# Designing a minibinder for a Dyadobacter carboxypeptidase-like regulatory domain-containing protein

Target: MHLLTIIHLQSCFLKQDRTTTVYGTITDQNGEPVDSILVTAQGSKHVKYEIFDEAFTDETGHYELVADVPRQAHSVNVVIPFSLNKNPKFGKHFKDYLVFKNEIRTLNCCNLDIGGKTRYDFQLIAK

Starting binder: QSEEDRFIFQRFAVRELLQRLQLFAPRDPSAKEMADEVKEILAEAKTRRERMQRMRALFKQYGQEKLFAEFEAAFDQ

All structures and outcomes here come from computational predictions, not from measurements of binding.

## Variant 1

Problem: Binder Q1 and A73 have no stable contact with the target. Say what Q1M+A73E does to the predicted interaction.

Solution: It tightens the predicted interaction, and this variant becomes the current lead. M1 grazes target L84, E73 finds no steady partner, and binder L23 loses its backbone hydrogen bond to target S44. These contacts do not explain the gain.

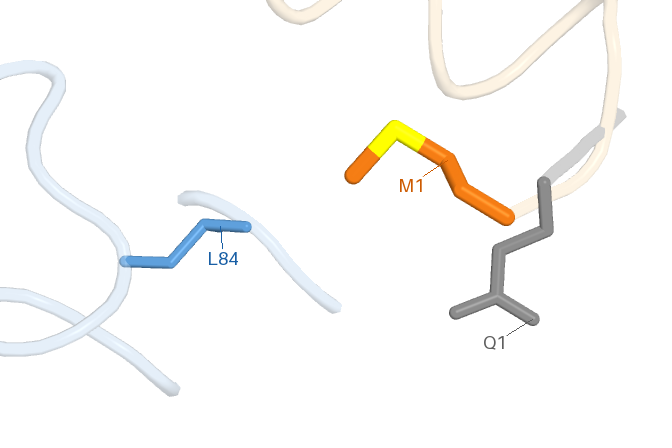
Q1M beside target L84, with the old side chain gray, the new one orange and target residues blue. Each close-up shows one of several predicted models, with close polar atoms joined by dashes; the text counts only contacts that most of the models share.

## Variant 2

Problem: Binder R20 rests on target Y49, and R27 lies against and hydrogen-bonds to target H74. Tell me if R20H+R27D compromises predicted binding.

Solution: Yes, predicted binding is severely compromised, and the changes are dropped. No reliable bound arrangement emerges. Losing the long arginines may matter, but their effects cannot be separated here.

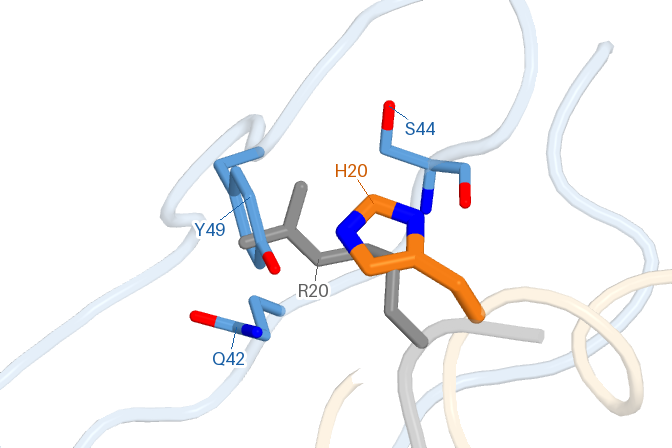
R20H with target Q42, S44 and Y49.

## Variant 3

Problem: In binder helix 1, R11 hydrogen-bonds to the target's K95 backbone, F12 nestles against target F90, F94, K95, D96 and Y97, and F24 meets target S44 and V47. How would you characterise the impact of R11K+F12L+F24I on the bound state?

Solution: The modelled bound state is stabilised, making this the current lead. L12 keeps only target F90, while K11 and I24 just brush target D96 and S44, respectively. Binder R15 gains a hydrogen bond to the target's Y97 backbone, and Q22 gains one to target N108. Smaller side chains may let the helix settle better.

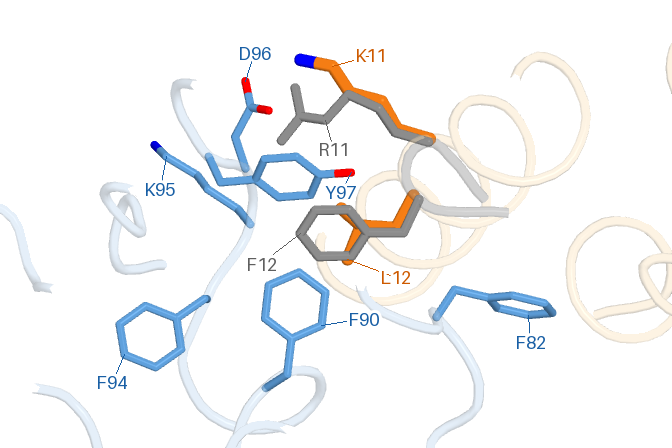
F12L+R11K with target F82, F90, F94, K95, D96 and Y97.

## Variant 4

Problem: Binder F9 touches target F82 and L84, R27 touches target H74, and E37 has no steady partner. Any binding penalty from F9L+R27D+E37Q?

Solution: None is predicted; it's a bonus, and this becomes the current lead. L9 keeps both hydrophobic partners, while D27 and Q37 make no lasting contact. Binder L12 now reaches target K95 and E73 hydrogen-bonds to target S83, though Q19 and Q22 lose hydrogen bonds. Leucine appears sufficient at position 9, but no single change can be credited.

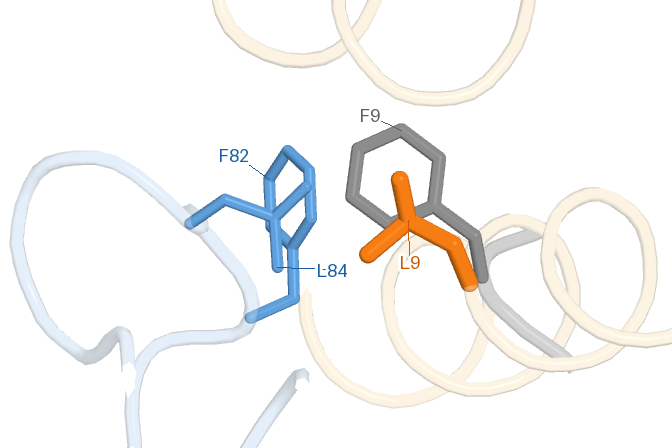
F9L with target F82 and L84.

## Variant 5

Problem: Binder R20 leans on target Y49; S30 and K66 have no regular partners. If R20H+S30T+K66E were the only difference from the current lead, would binding remain the same?

Solution: No, it is predicted to decrease, so the current lead stays. H20 still meets Y49, and E66 forms a salt bridge with target K48. However, binder L12 loses target K95 and R15 loses target Y97, which may outweigh the new charge pair.

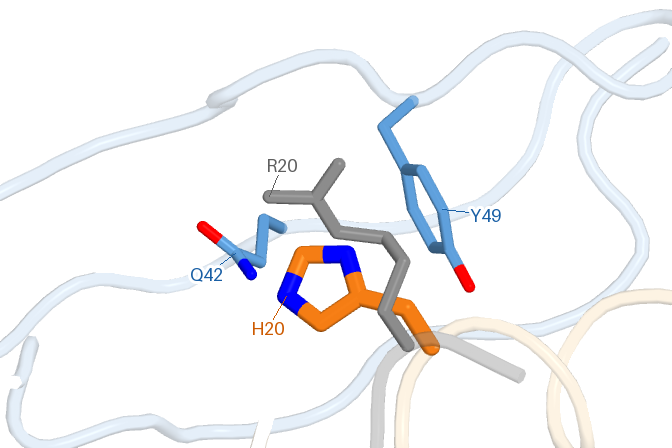
R20H with target Q42 and Y49.

## Variant 6

Problem: Binder A13 and E73 both touch target F82, and E73 hydrogen-bonds to target S83 and the L84 backbone. Is A13F+E73D tolerated without loss of affinity?

Solution: No, predicted affinity drops sharply, and the variant is set aside. Its placement is uncertain. Phenylalanine may crowd F82, and the shorter aspartate may fall short of the target's loop.

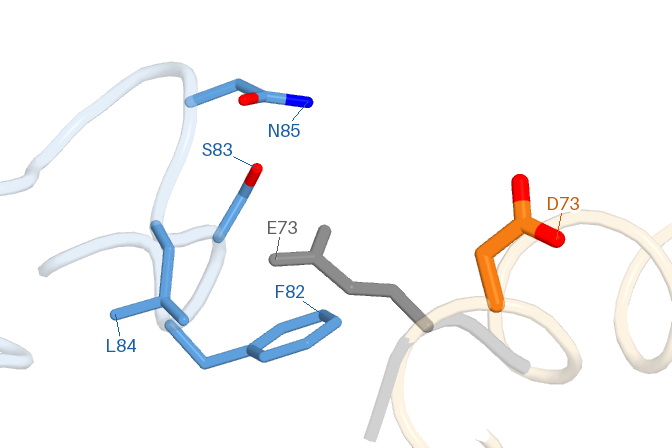
E73D overlaid on the earlier design's pose, with target F82, S83, L84 and N85.

## Variant 7

Problem: Binder E16 touches target V79 and hydrogen-bonds to the F82 backbone, while R20 meets target Y49. Binder L23 sits among target Q42, G43, S44, S75, V76 and N77. Say what E16I+R20N+L23Y does to the predicted interaction.

Solution: It greatly loosens the predicted interaction, and the current lead stands. No dependable complex emerges. Isoleucine's side chain cannot hydrogen-bond, and tyrosine may be too large for leucine's niche.

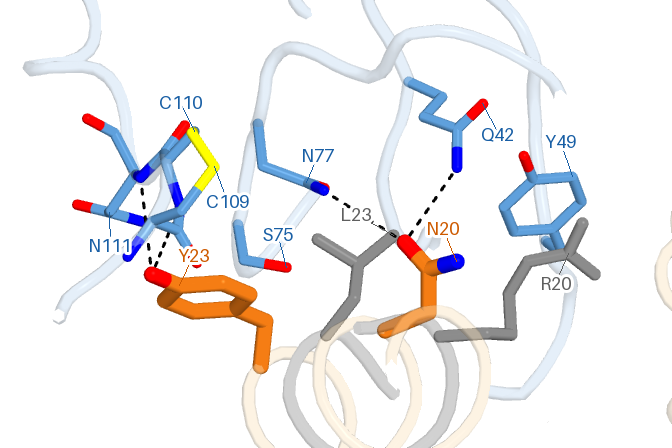
L23Y+R20N with target Q42, Y49, S75, N77 and C109.

## Variant 8

Problem: Binder R20 contacts target Y49, F71 in helix 4 contacts target F82, and K66 has no stable partner. Tell me if R20N+K66E+F71Y compromises predicted binding.

Solution: Yes, it is heavily compromised in the model, and nothing carries forward. N20 trades Y49 for a hydrogen bond to target N77, Y71 keeps F82, and E66 stays unpaired. Binder R15 loses target Y97 and L23 loses target Q42, suggesting that helix 1 sits less well.

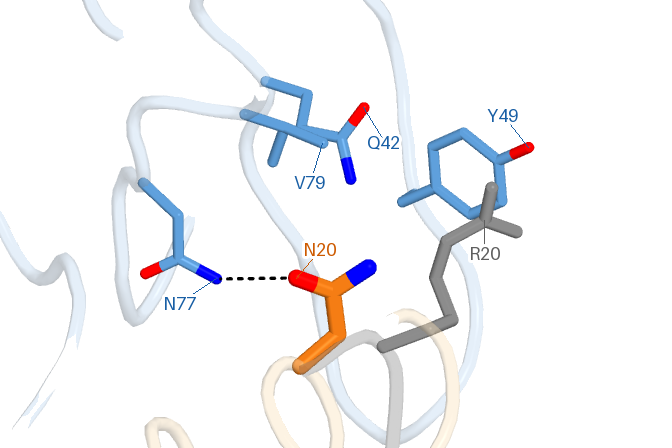
R20N with target Q42, Y49, N77 and V79.

## Variant 9

Problem: Binder L23 fits between target strands around G43 and V76, while F71 and E73 hold the target's F82 loop. How would you characterise the impact of L23T+F71V+E73I on the bound state?

Solution: The modelled bound state is strongly destabilised, and the changes are discarded. The binder has no well-defined position. Threonine and valine may leave gaps, and isoleucine lacks glutamate's hydrogen-bonding group.

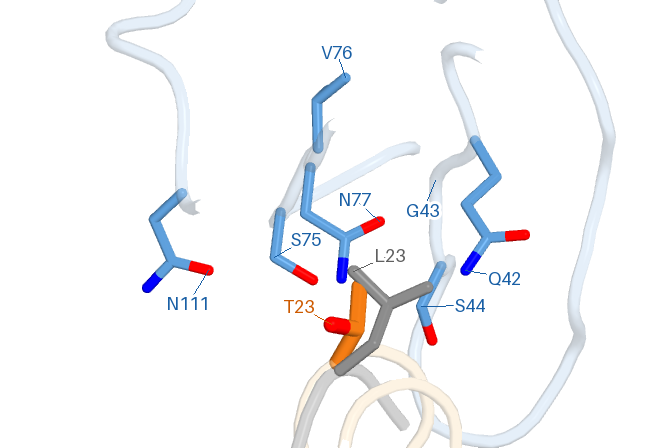
L23T overlaid on the earlier design's pose, with target Q42, G43, S44, S75, V76 and N77.

## Variant 10

Problem: Binder I8 lies along target K95 and K127, E16 hydrogen-bonds to the target's F82 backbone, and F71 touches that residue too. Any binding penalty from I8D+E16L+F71I?

Solution: Yes, a large predicted penalty, so the current lead remains. The docking is unreliable. Aspartate could attract the lysines, but that may not repay the lost hydrophobic surface, hydrogen bond and aromatic ring.

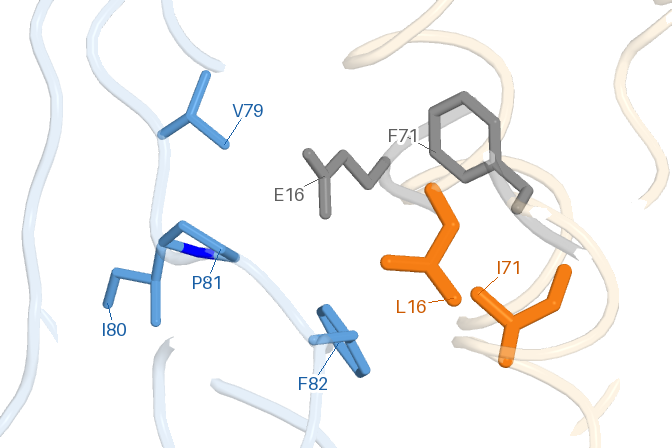
E16L+F71I with target V79, I80, P81 and F82.

## Variant 11

Problem: Binder R20 meets target Y49, F71 meets target F82, and E73 hydrogen-bonds to target S83 and L84. If R20S+F71I+E73D were the only difference from the current lead, would binding remain the same?

Solution: No, it is expected to fall steeply, and the variant is dropped. No trustworthy pose results. Each replacement is smaller, so insufficient reach is a plausible cause.

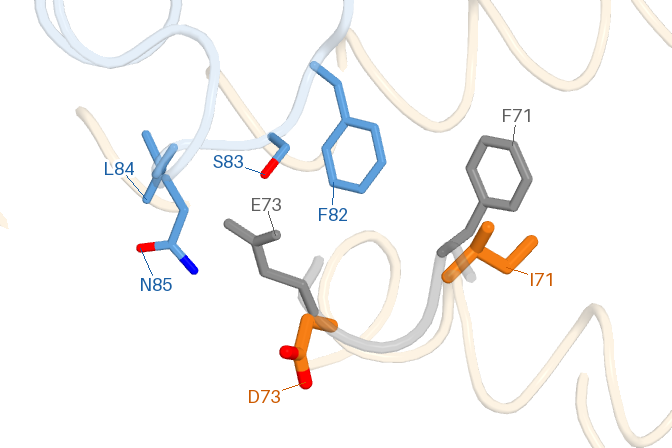
E73D+F71I overlaid on the earlier design's pose, with target F82, S83, L84 and N85.

## Variant 12

Problem: Binder R15 forms a salt bridge with target D96 and hydrogen-bonds to the Y97 backbone. Binder E16 and E73 hydrogen-bond to the target's F82 loop. Is R15Y+E16H+E73Q tolerated without loss of affinity?

Solution: No, much predicted affinity is lost, and the current lead is kept. The bound geometry is unresolved. Tyrosine cannot form the salt bridge, and the loop's backbone amides may prefer negatively charged partners.

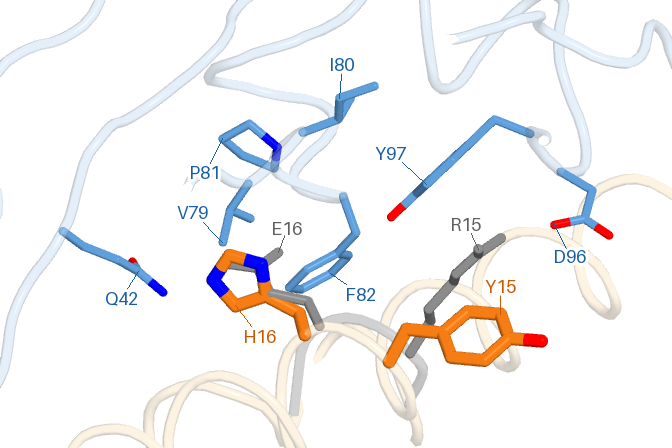
R15Y+E16H overlaid on the earlier design's pose, with target V79, F82, D96 and Y97.

## Variant 13

Problem: Binder R20 rests against target Y49, while F71 and E73 flank target F82. Say what R20L+F71L+E73Q does to the predicted interaction.

Solution: It loosens the predicted interaction drastically, and the changes are not kept. No convincing arrangement appears. Glutamine preserves glutamate's length but not its charge; that loss could matter, as could either leucine.

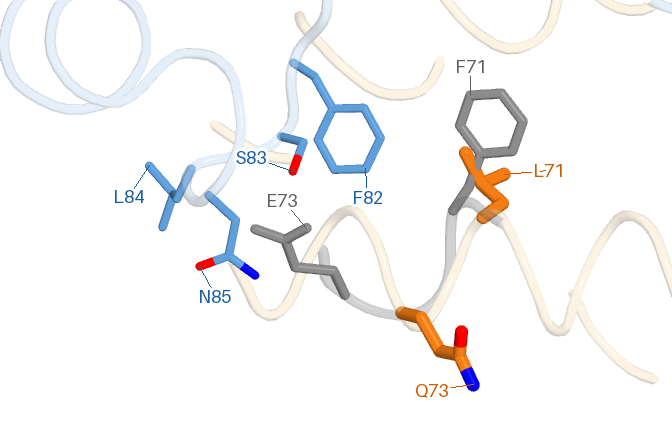
E73Q+F71L overlaid on the earlier design's pose, with target F82, S83, L84 and N85.

## Variant 14

Problem: In binder helix 1, A13 touches target F82, R15 engages target D96 and Y97, and R20 touches target Y49. Tell me if A13R+R15Y+R20F compromises predicted binding.

Solution: Yes, predicted binding suffers badly, and the current lead holds. The model cannot place the binder reliably. Arginine may not fit alanine's space, and aromatic rings lack the original arginines' charge and flexibility.

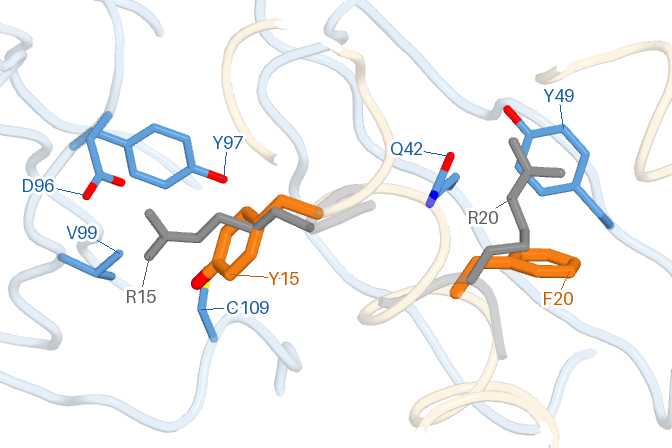
R20F+R15Y overlaid on the earlier design's pose, with target Q42, Y49, D96 and Y97.

## Variant 15

Problem: Binder R20 contacts target Y49, E73 engages target F82, S83 and L84, and T47 has no steady partner. How would you characterise the impact of R20Q+T47E+E73D on the bound state?

Solution: The predicted bound state is greatly destabilised, so the variant is set aside. Q20 only skims target Q42, Y49 and V79, and neither E47 nor D73 holds a contact. Aspartate keeps the charge yet loses the loop, suggesting that length matters at position 73.

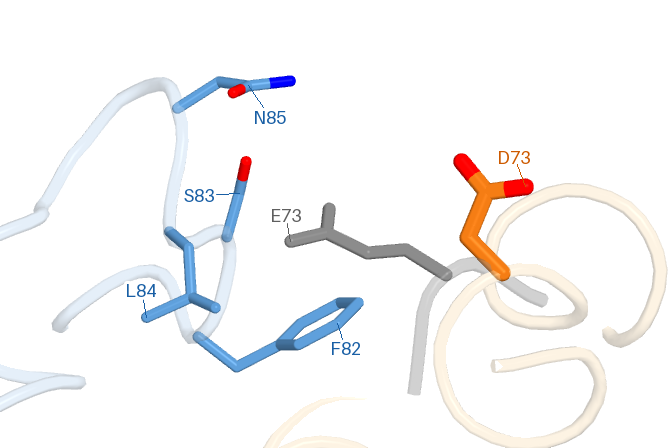
E73D with target F82, S83, L84 and N85.

## Variant 16

Problem: Binder L9 touches target F82 and L84, R20 touches target Y49, and L23 fills the niche by target G43 and V76. If L9T+R20I+L23Y were made in the current lead, would there be a binding penalty?

Solution: Yes, a heavy computed penalty, and the changes are dropped. T9 loses L84, while I20 keeps Y49. Y23 retains only target N77 of its old partners and hydrogen-bonds to the target's C109 and C110 backbone. Binder R15 also loses target Y97. The new bonds seem a poor exchange for leucine's close fit.

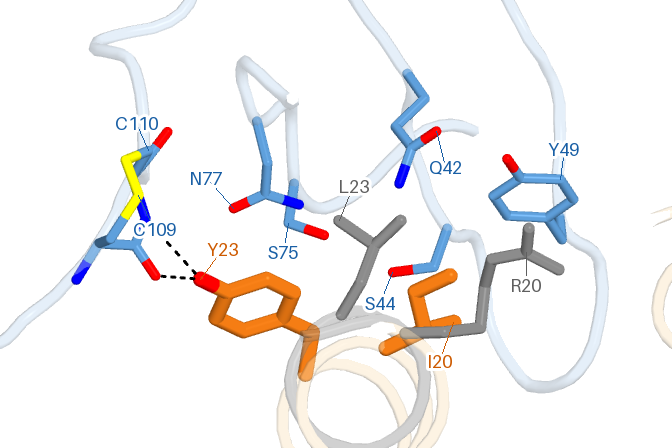
L23Y+R20I with target Q42, S44, Y49, S75, N77, C109 and C110.

## Variant 17

Problem: Binder A13 and A74 both touch target F82, and L23 lies against the target's G43 and V76 strands. If A13F+L23Y+A74L were the only difference from the current lead, would binding remain the same?

Solution: No, it is predicted to decrease dramatically, leaving the current lead in place. The pose is in doubt. Every change adds bulk at an existing contact, so crowding is a likely cause.

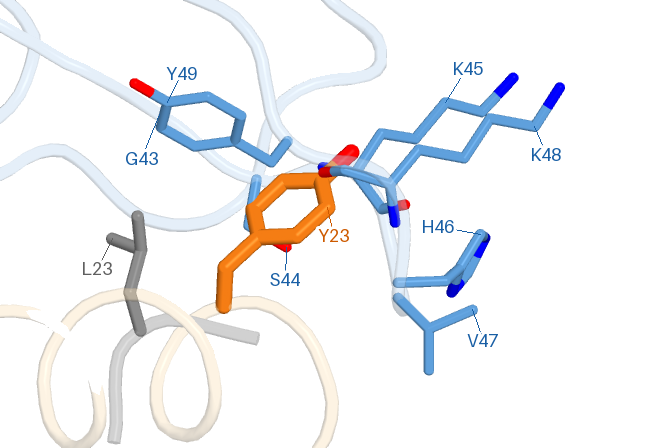
L23Y overlaid on the earlier design's pose, with target G43, S44, H46, V47 and Y49.

## Variant 18

Problem: Binder R15 pairs with target D96, R20 meets target Y49, and L23 tucks in beside target V76. Is R15E+R20Y+L23Q tolerated without loss of affinity?

Solution: No, predicted affinity falls substantially, and the variant is discarded. No credible complex emerges. Glutamate may repel D96, and polar glutamine may be a poor fit for leucine's niche.

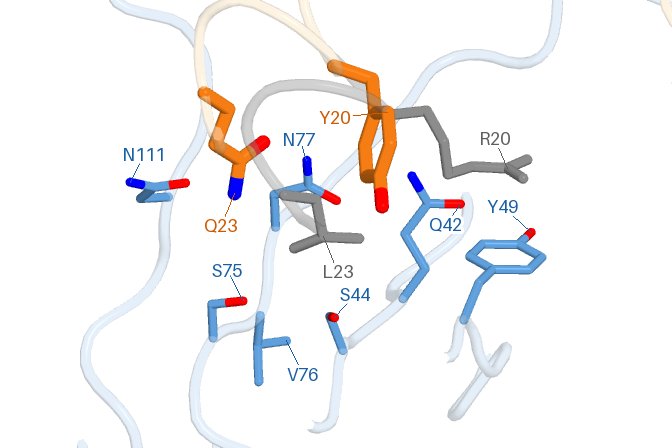
L23Q+R20Y overlaid on the earlier design's pose, with target Q42, S44, Y49, S75, V76 and N77.

## What this target wants from a binder

The best design is variant 4, which carries Q1M+F9L+R11K+F12L+F24I+R27D+E37Q+A73E. It is predicted to bind far better than the starting design, with a confidently modelled interface.

Final binder: MSEEDRFILQKLAVRELLQRLQLIAPDDPSAKEMADQVKEILAEAKTRRERMQRMRALFKQYGQEKLFAEFEEAFDQ

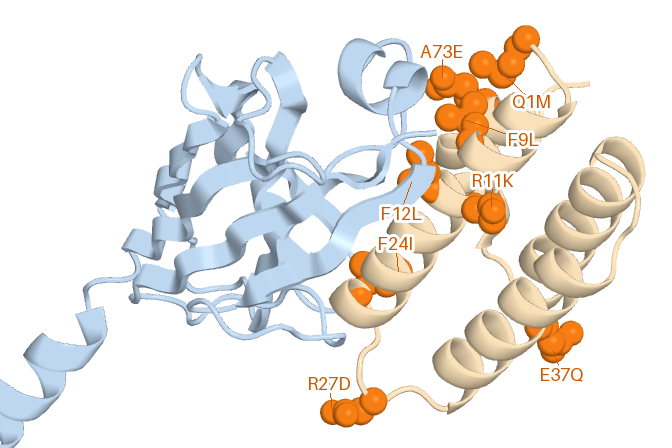
The final complex, with the target pale blue, the binder pale orange and side chains that differ from the start as orange spheres.

Binder helices 1 and 4 carry the interface. Changes always came in groups, so the preferences at individual positions are inferences.

Around the target's F82 loop, the predictions favor hydrophobic binder residues of the right size: leucine at 9, small alanines at 13 and 74, and phenylalanine at 71. They also favor glutamates at 16 and 73, long enough to hydrogen-bond to the loop.

Along helix 1, they favor leucine at 12 against target F90 and K95, arginine at 15 against target D96 and Y97, arginine at 20 against target Y49, and leucine at 23 between the target's strands. Binder I8 lies along target K95 and K127, and D5, never varied, forms a salt bridge with K127.

The predictions argue against adding bulk at binder positions 13, 23 or 74, shortening or neutralising the glutamates at 16 and 73, and replacing R15, R20, L23 or F71. A new salt bridge or hydrogen bond does not appear to compensate for disturbing these contacts.